Scientist: The target is a CPCC family cysteine-rich protein from Bacillota: MRKDRTMCPCCGNYTFSIGTEKNVYLCGSICPVCYWEIDPFVSDDEEPSDSNHGLSLKQAKENYKTFGACIERLVQYVRKANDNEK

The starting minibinder is: SNNISDPEYDAELERVLKIAKIFKKIIEKLIKSPKKRKSAKKVLRAINVFISLVETSIRIFKKDPKKKSVALLNVYKRLLGRLERKVGRVIAQ

A model of the two together, with the target as the first chain:
């Protein structure tokens, strides 16, 4: 487990430079690789996320795999993960 | 704004916490209604998560005031607004 980064739950890359599991600064952060926004009110993969346009994490993971972003229309804004984020 | 003093920051964060606790009391009453119980329990869970986050921040800032961030306070105000809407939806059921 990397101490200096937190994994995005959607794409699995370590794109958040906030390295503690209890870091309050993670709230509302947006992953630059898949554009998922951290939503502290989401309790499971199927719960709709208000921060993510009503998408569940399960659907966002499928979208990332298919399109390269958590929502297809956002693919133009994402970047590829860096080597140190994998 | 970026020109908030430490006492003003602390007062704003405590106000956010106070309002969240008011939302908690409202939701706890709504759980008594069988029609609203399932949705109210979901909202109560979200409120408890939020209260825990804010209380954790208060503890962190007591130990290290330099960690205070206007950006984080603004995130908490936005999340409080989402909690208000969730409570409102349960009331309206």
């Amino acid at each position: 487990m990397r101490k200096d980064r937190t994994m995005c739950p959607c794409c699995g890359n370590y794109t958040f430079s906030i390295g503690t599991e209890k870091n309050v600064y993670l709230c509302g952060s947006i992953c630059p690789v898949c554009y998922w926004e951290i939503d502290p009110f989401v309790s499971d993969d199927e719960e709709p996320s208000d921060s993510n346009h009503g998408l569940s994490l399960k659907q966002a993971k499928e979208n990332y795999k298919t399109f390269g972003a958590c929502i297809e229309r956002l693919v133009q804004y994402v970047r590829k993960a860096n080597d140190n984020e994998k | 704004s970026n020109n908030i003093s430490d006492p003003e920051y602390d007062a704003e964060l405590e106000r956010v916490l106070k309002i969240a606790k008011i939302f908690k009391k409202i939701i706890e009453k709504l759980i008594k209604s069988p029609k609203k119980r399932k949705s109210a329990k979901k909202v109560l869970r979200a409120i408890n998560v939020f209260i825990s986050l804010v209380e954790t921040s208060i503890r962190i800032f007591k130990k290290d005031p330099k960690k205070k961030s206007v950006a984080l306070l603004n995130v908490y105000k936005r999340l409080l607004g989402r909690l208000e809407r969730k409570v409102g939806r349960v009331i309206a059921q």

Every structure and outcome here is computed, not measured.

Binder Leu53, in helix 2, rests against target Cys27 and Pro40. After mutating leucine 53 to serine, how well does it bind?

Colleague: Probably far less well. No reliable bound arrangement emerges, suggesting that small, polar serine cannot cover this nonpolar patch.

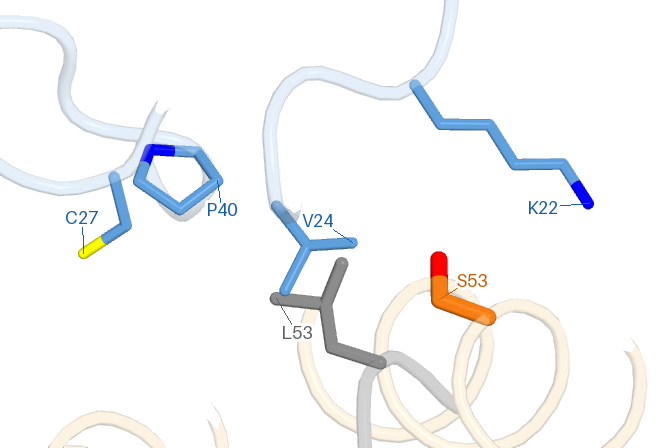
Leucine 53 to serine, with the old side chain gray, the new one orange, and target Lys22, Val24, Cys27 and Pro40 blue. Only one of the repeated predictions is pictured each time, with dashes for its possible hydrogen bonds; the text goes by what most predictions agree on, which may be fewer bonds.

Scientist: In the same helix, Ala46 meets target Phe41. Does alanine 46 to glycine help, hurt or do neither?

Colleague: It is predicted to be neutral, so alanine stays. Glycine only grazes Phe41, but contacts shift elsewhere, with binder Lys42 reaching target Glu47, which may compensate.

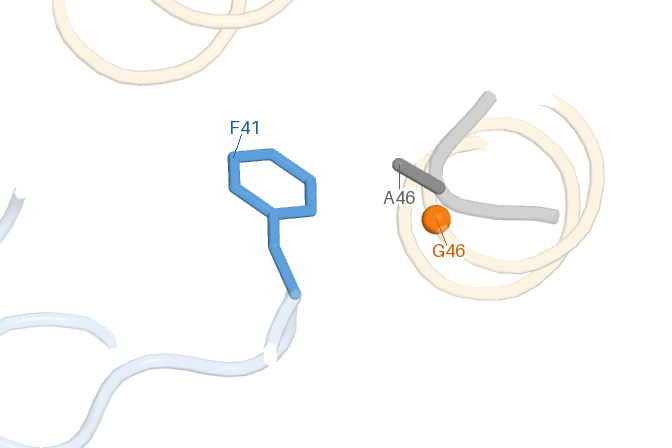
Alanine 46 to glycine, beside target Phe41.

Scientist: Neighboring Arg45 leans on target Ser43 and hydrogen-bonds to it. With arginine 45 to lysine, is binding predicted to drop?

Colleague: No, it should stay level. Lysine finds no lasting partner, so the Ser43 contact seems dispensable. Arginine remains.

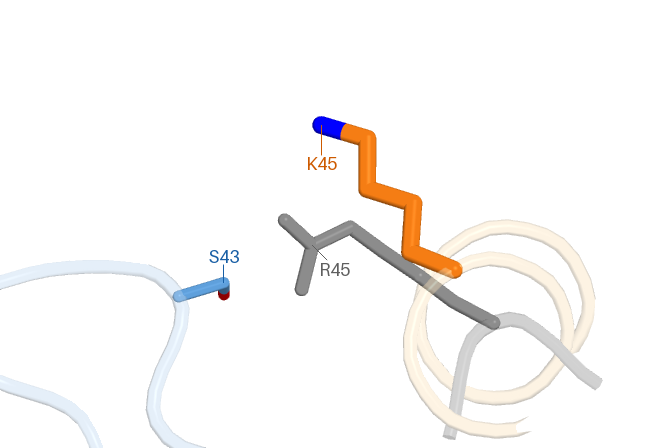
Arginine 45 to lysine, near target Ser43.

Scientist: In helix 3, binder Leu83 touches target Phe41. How does leucine 83 to isoleucine compare with the parent sequence, our best so far?

Colleague: It falls behind in predicted binding, and its placement becomes uncertain. Branching nearer the backbone may fit poorly against the ring.

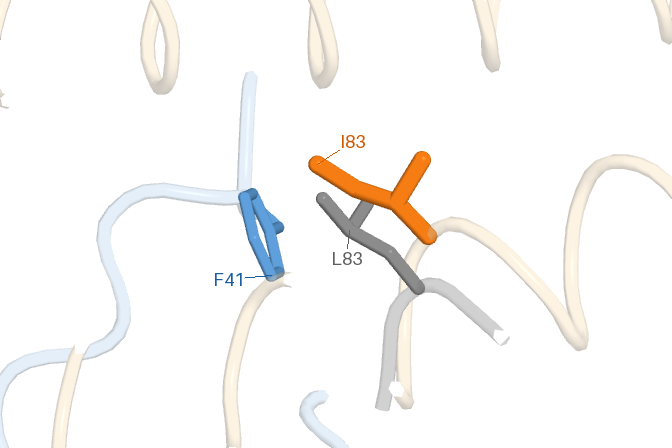
Leucine 83 to isoleucine, beside target Phe41.

Scientist: Binder Ala71, also in helix 3, has no consistent target contact. Is alanine 71 to arginine likely to strengthen binding?

Colleague: Yes, a large gain is predicted, and this variant becomes the parent sequence. Arginine hydrogen-bonds to the backbone of target Tyr25 and Cys27, while binder Val75 gains contact with target Gly28. The long side chain apparently anchors the helix across a gap alanine cannot span.

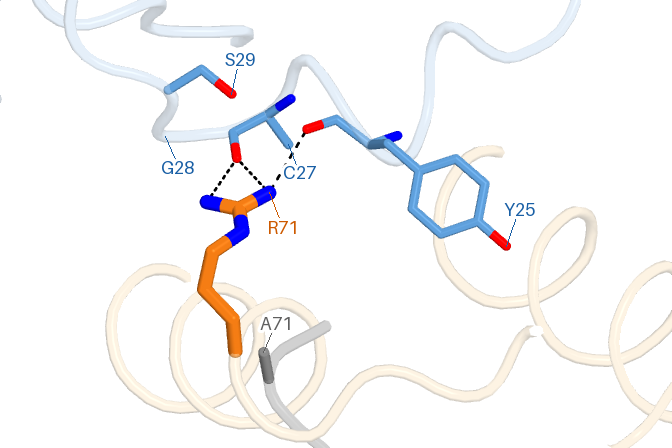
Alanine 71 to arginine, with target Tyr25, Cys27, Gly28 and Ser29.

Scientist: One turn along, Val75 now lies against target Cys27 and Gly28. Would valine 75 to tryptophan tighten the grip?

Colleague: No, the modelled grip is much weaker. Tryptophan adds contact with target Pro40, but binder Lys67 and Arg71 lose their hydrogen bonds to the target. Its bulk probably pushes those partners apart.

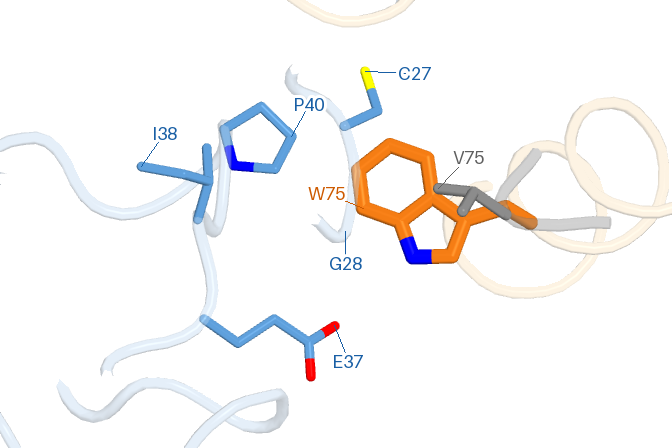
Valine 75 to tryptophan, with target Cys27, Gly28 and Pro40.

Scientist: Back to binder Leu83, against target Phe41. How is binding after leucine 83 to methionine?

Colleague: Probably weaker. Methionine still meets Phe41, but binder Arg82 loses that ring and its salt bridges to target Asp39 and Asp50, although binder Arg89 picks up Asp50. Together with isoleucine, this suggests that leucine's shape matters beyond its hydrophobicity.

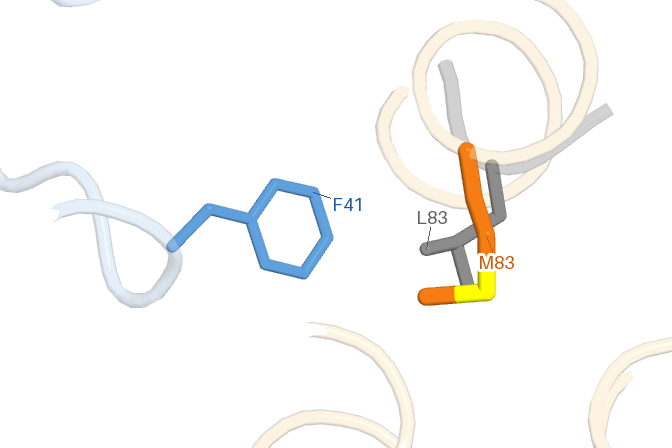
Leucine 83 to methionine, beside target Phe41.

Scientist: Binder Arg71 bonds to the target backbone at Tyr25 and Cys27. How would you rate arginine 71 to isoleucine?

Colleague: It hurts predicted binding. Isoleucine makes no stable contact, presumably because its side chain is short and cannot donate hydrogen bonds.

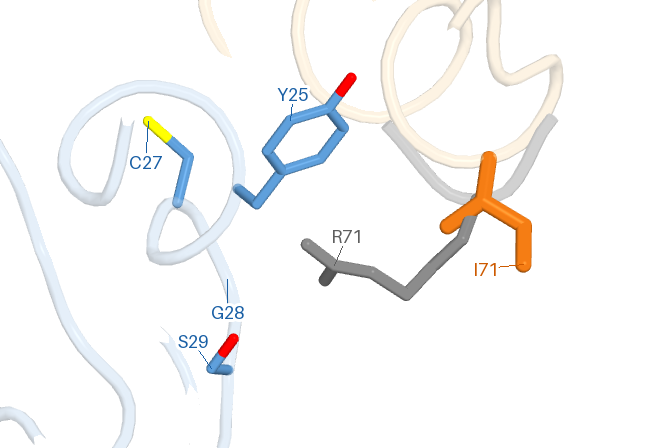
Arginine 71 to isoleucine, near target Tyr25 and Cys27.

Scientist: In helix 2, binder Phe50 sits against target Phe41. Assuming phenylalanine 50 to leucine, is binding predicted to drop?

Colleague: No, it is predicted to rise, and the mutation joins Arg71 in the parent sequence. Leucine touches the same residue, so the contacts don't explain the gain. A smaller side chain may simply fit more comfortably.

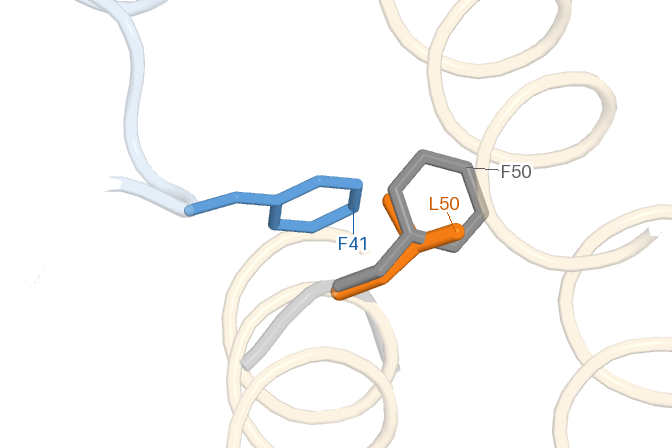
Phenylalanine 50 to leucine, beside target Phe41.

Scientist: Farther along that helix, Ile60 just brushes target Val24. How does isoleucine 60 to leucine stack up against the parent sequence?

Colleague: Roughly level in the predictions, so it isn't kept. Leucine settles against target Tyr25, a contact that apparently adds little.

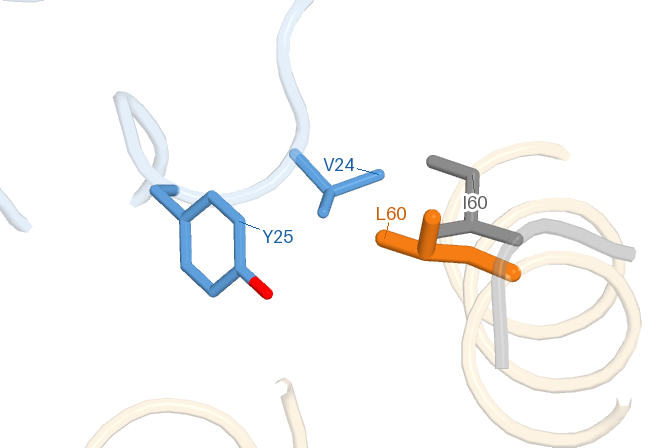
Isoleucine 60 to leucine, with target Val24 and Tyr25.

Scientist: Binder Arg45 still hydrogen-bonds to target Ser43. Is arginine 45 to valine likely to improve binding?

Colleague: No, it is probably neutral, and arginine stays. Valine has no regular contact with the target, again suggesting that the bond is worth little.

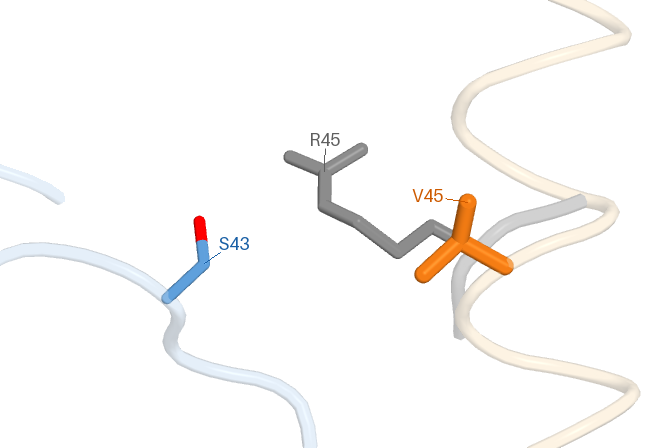
Arginine 45 to valine, near target Ser43.

Scientist: In helix 3, binder Arg82 forms salt bridges with target Asp39 and Asp50, presses on Phe41 and Asp50, and hydrogen-bonds to Ser51. Would arginine 82 to tryptophan strengthen the hold?

Colleague: No, the predicted hold weakens sharply, with no dependable docking. A broad, rigid ring probably cannot fit this largely polar site.

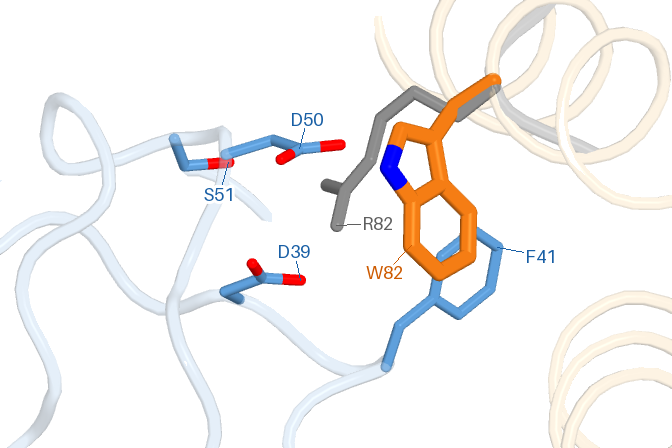
Arginine 82 to tryptophan, overlaid on the parent sequence's pose, with target Asp39, Phe41, Asp50 and Ser51.

Scientist: Returning to binder Arg45 and its bond to target Ser43, how well does the arginine 45 to aspartate variant bind?

Colleague: Probably about as well as before, so the parent sequence stands. Aspartate makes no persistent contact, while binder Lys42 gains a salt bridge to target Glu47. Even charge reversal seems tolerated here.

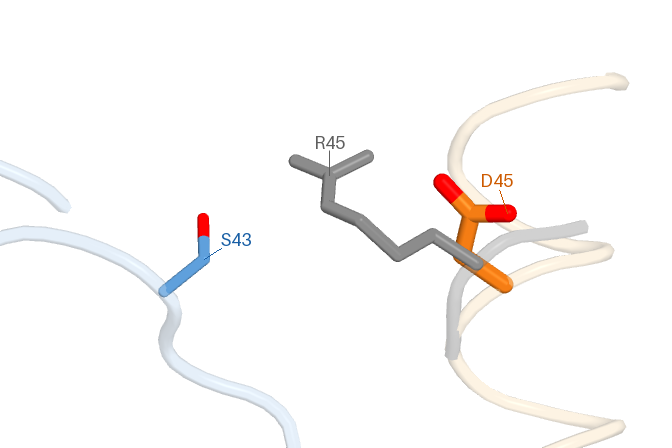
Arginine 45 to aspartate, near target Ser43.

Scientist: Binder Leu72, in helix 3, nestles against target Val24 and Tyr25. Is leucine 72 to tryptophan helpful, harmful or neutral?

Colleague: Very harmful, by prediction. Tryptophan keeps only Tyr25, whose hydrogen bonds with binder Lys67 and Arg71 disappear, and binder Val75 leaves target Gly28. The large ring likely disrupts the close approach to this backbone.

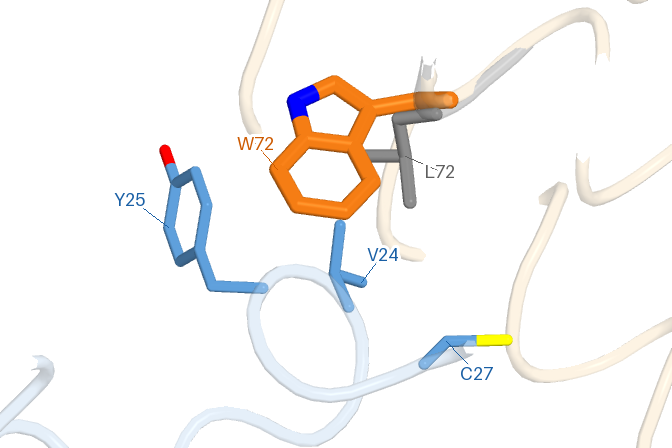
Leucine 72 to tryptophan, with target Val24, Tyr25 and Cys27.

Scientist: Suppose we mutate binder arginine 71 to glutamine, replacing the side chain bonded to target Tyr25 and Cys27. Is binding expected to fall?

Colleague: Yes, it is predicted to fall. Glutamine makes no lasting contact, and binder Val75 loses target Gly28. Although glutamine can donate hydrogen bonds, it probably lacks the reach, as isoleucine does.

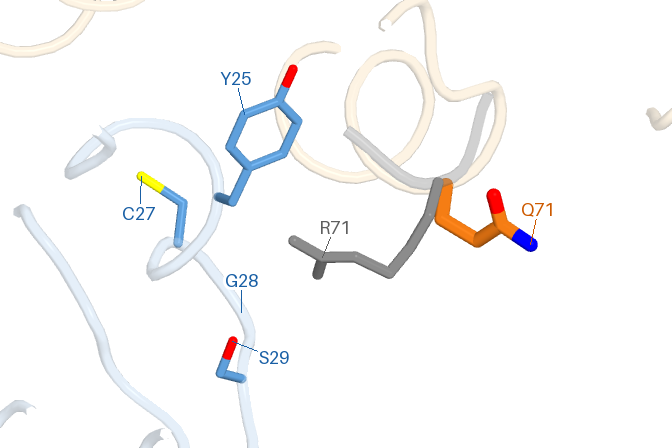
Arginine 71 to glutamine, near target Tyr25, Cys27 and Gly28.

Scientist: Binder Arg82 pairs with target Asp39 and Asp50 and also contacts Phe41 and Ser51. Where does arginine 82 to glutamine stand against the parent sequence?

Colleague: Ahead on predicted binding, so it is carried forward. Glutamine still touches Asp50 and hydrogen-bonds to Ser51, giving up the salt bridges and Phe41. Those losses don't explain a gain, but given tryptophan's result, a compact polar residue may suit the space best.

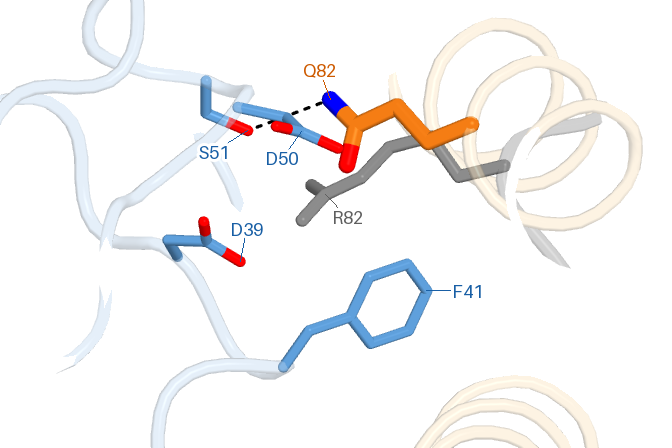
Arginine 82 to glutamine, with target Asp39, Phe41, Asp50 and Ser51.

Scientist: A turn earlier in that helix, Leu79 covers target Pro40 and Phe41. Is leucine 79 to phenylalanine likely to strengthen binding?

Colleague: No, it probably weakens it greatly. The binder can no longer be placed with confidence, perhaps because the ring crowds the middle of the interface.

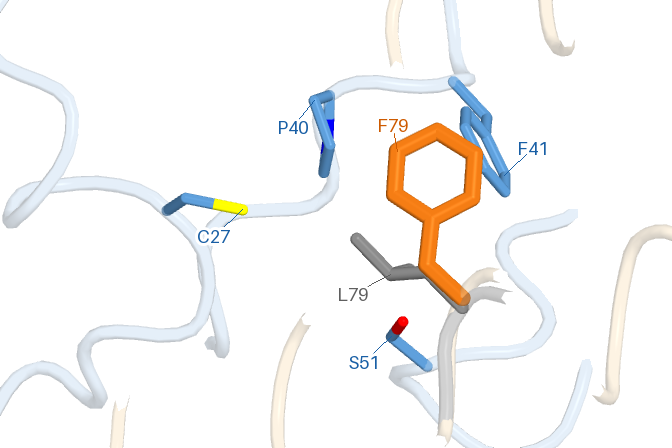
Leucine 79 to phenylalanine, overlaid on the parent sequence's pose, near target Pro40 and Phe41.

Scientist: Near the end of helix 3, binder Arg89 hardly reaches target Asp50. Would arginine 89 to tyrosine firm up the grip?

Colleague: No, computed binding stays about where it was, and arginine is retained. Tyrosine doesn't engage the target consistently, so this position looks peripheral.

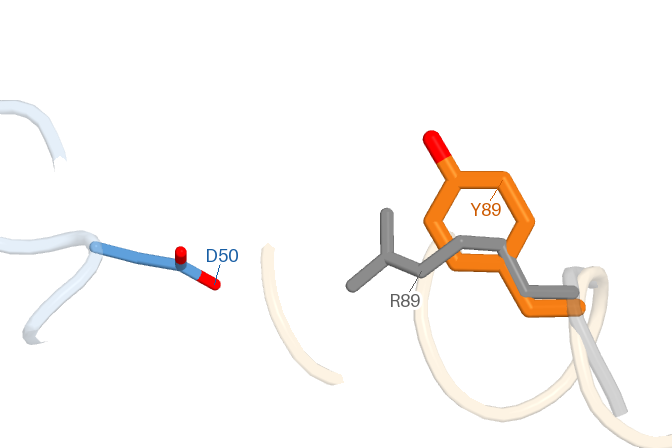
Arginine 89 to tyrosine, near target Asp50.

Scientist: Take binder Leu72 again, against target Val24 and Tyr25. After leucine 72 to methionine, how well does it bind?

Colleague: Probably less well. Methionine keeps both contacts, but Ser69 in the binder's loop loses Tyr25. As with tryptophan, replacing leucine's shape may unsettle its neighbors.

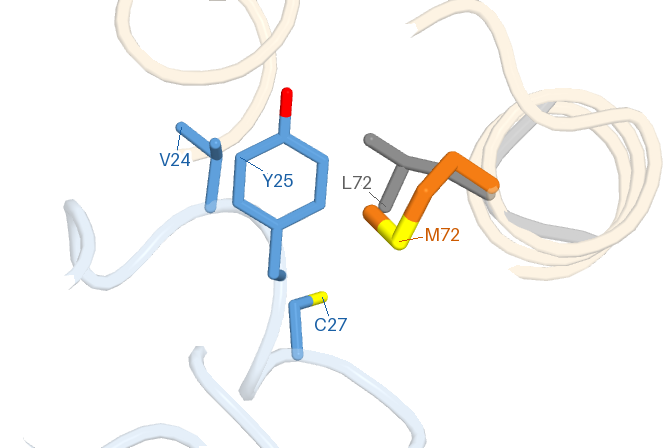
Leucine 72 to methionine, with target Val24, Tyr25 and Cys27.

Scientist: Which variant ranks highest overall?

Colleague: The one combining phenylalanine 50 to leucine, alanine 71 to arginine and arginine 82 to glutamine. It has a confidently modelled interface and is predicted to bind far better than the start: SNNISDPEYDAELERVLKIAKIFKKIIEKLIKSPKKRKSAKKVLRAINVLISLVETSIRIFKKDPKKKSVRLLNVYKRLLGQLERKVGRVIAQ

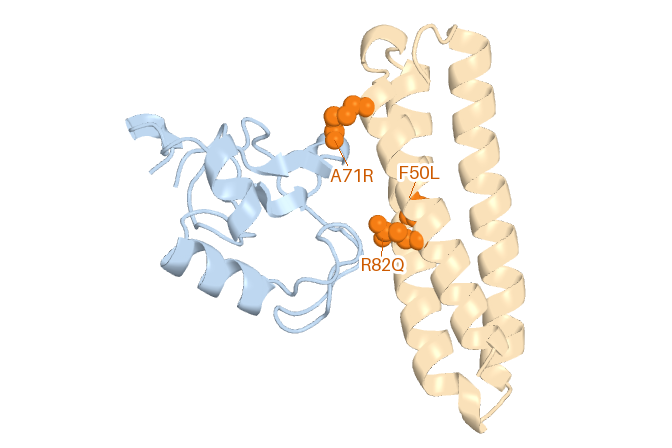
The final complex, with the target pale blue, the binder pale orange, and the changed side chains Leu50, Arg71 and Gln82 as orange spheres.

Scientist: What does this target want from a binder?

Colleague: The predictions favor a closely fitted aliphatic surface. Binder leucines 50, 53, 79 and 83 gather around target Pro40 and Phe41, Leu72 covers target Val24 and Tyr25, and Val75 fits against target Cys27 and Gly28.

They also favor particular polar side chains: a long arginine at binder position 71, which in the final model bonds to the backbone of target Tyr25, Cys27 and Gly28, and glutamine at 82, bonded to target Ser51. Binder Lys42 and Lys86 form salt bridges to target Glu47 and Asp50, respectively, though no variant tests their worth. Binder positions 45, 46, 60 and 89 tolerate the mutations tried.

On the binder, the predictions argue against bulky aromatics at 72, 75, 79 and 82, a small polar residue at 53, and shorter side chains at 71. Even conservative replacements for leucine at 72 and 83 cost predicted binding.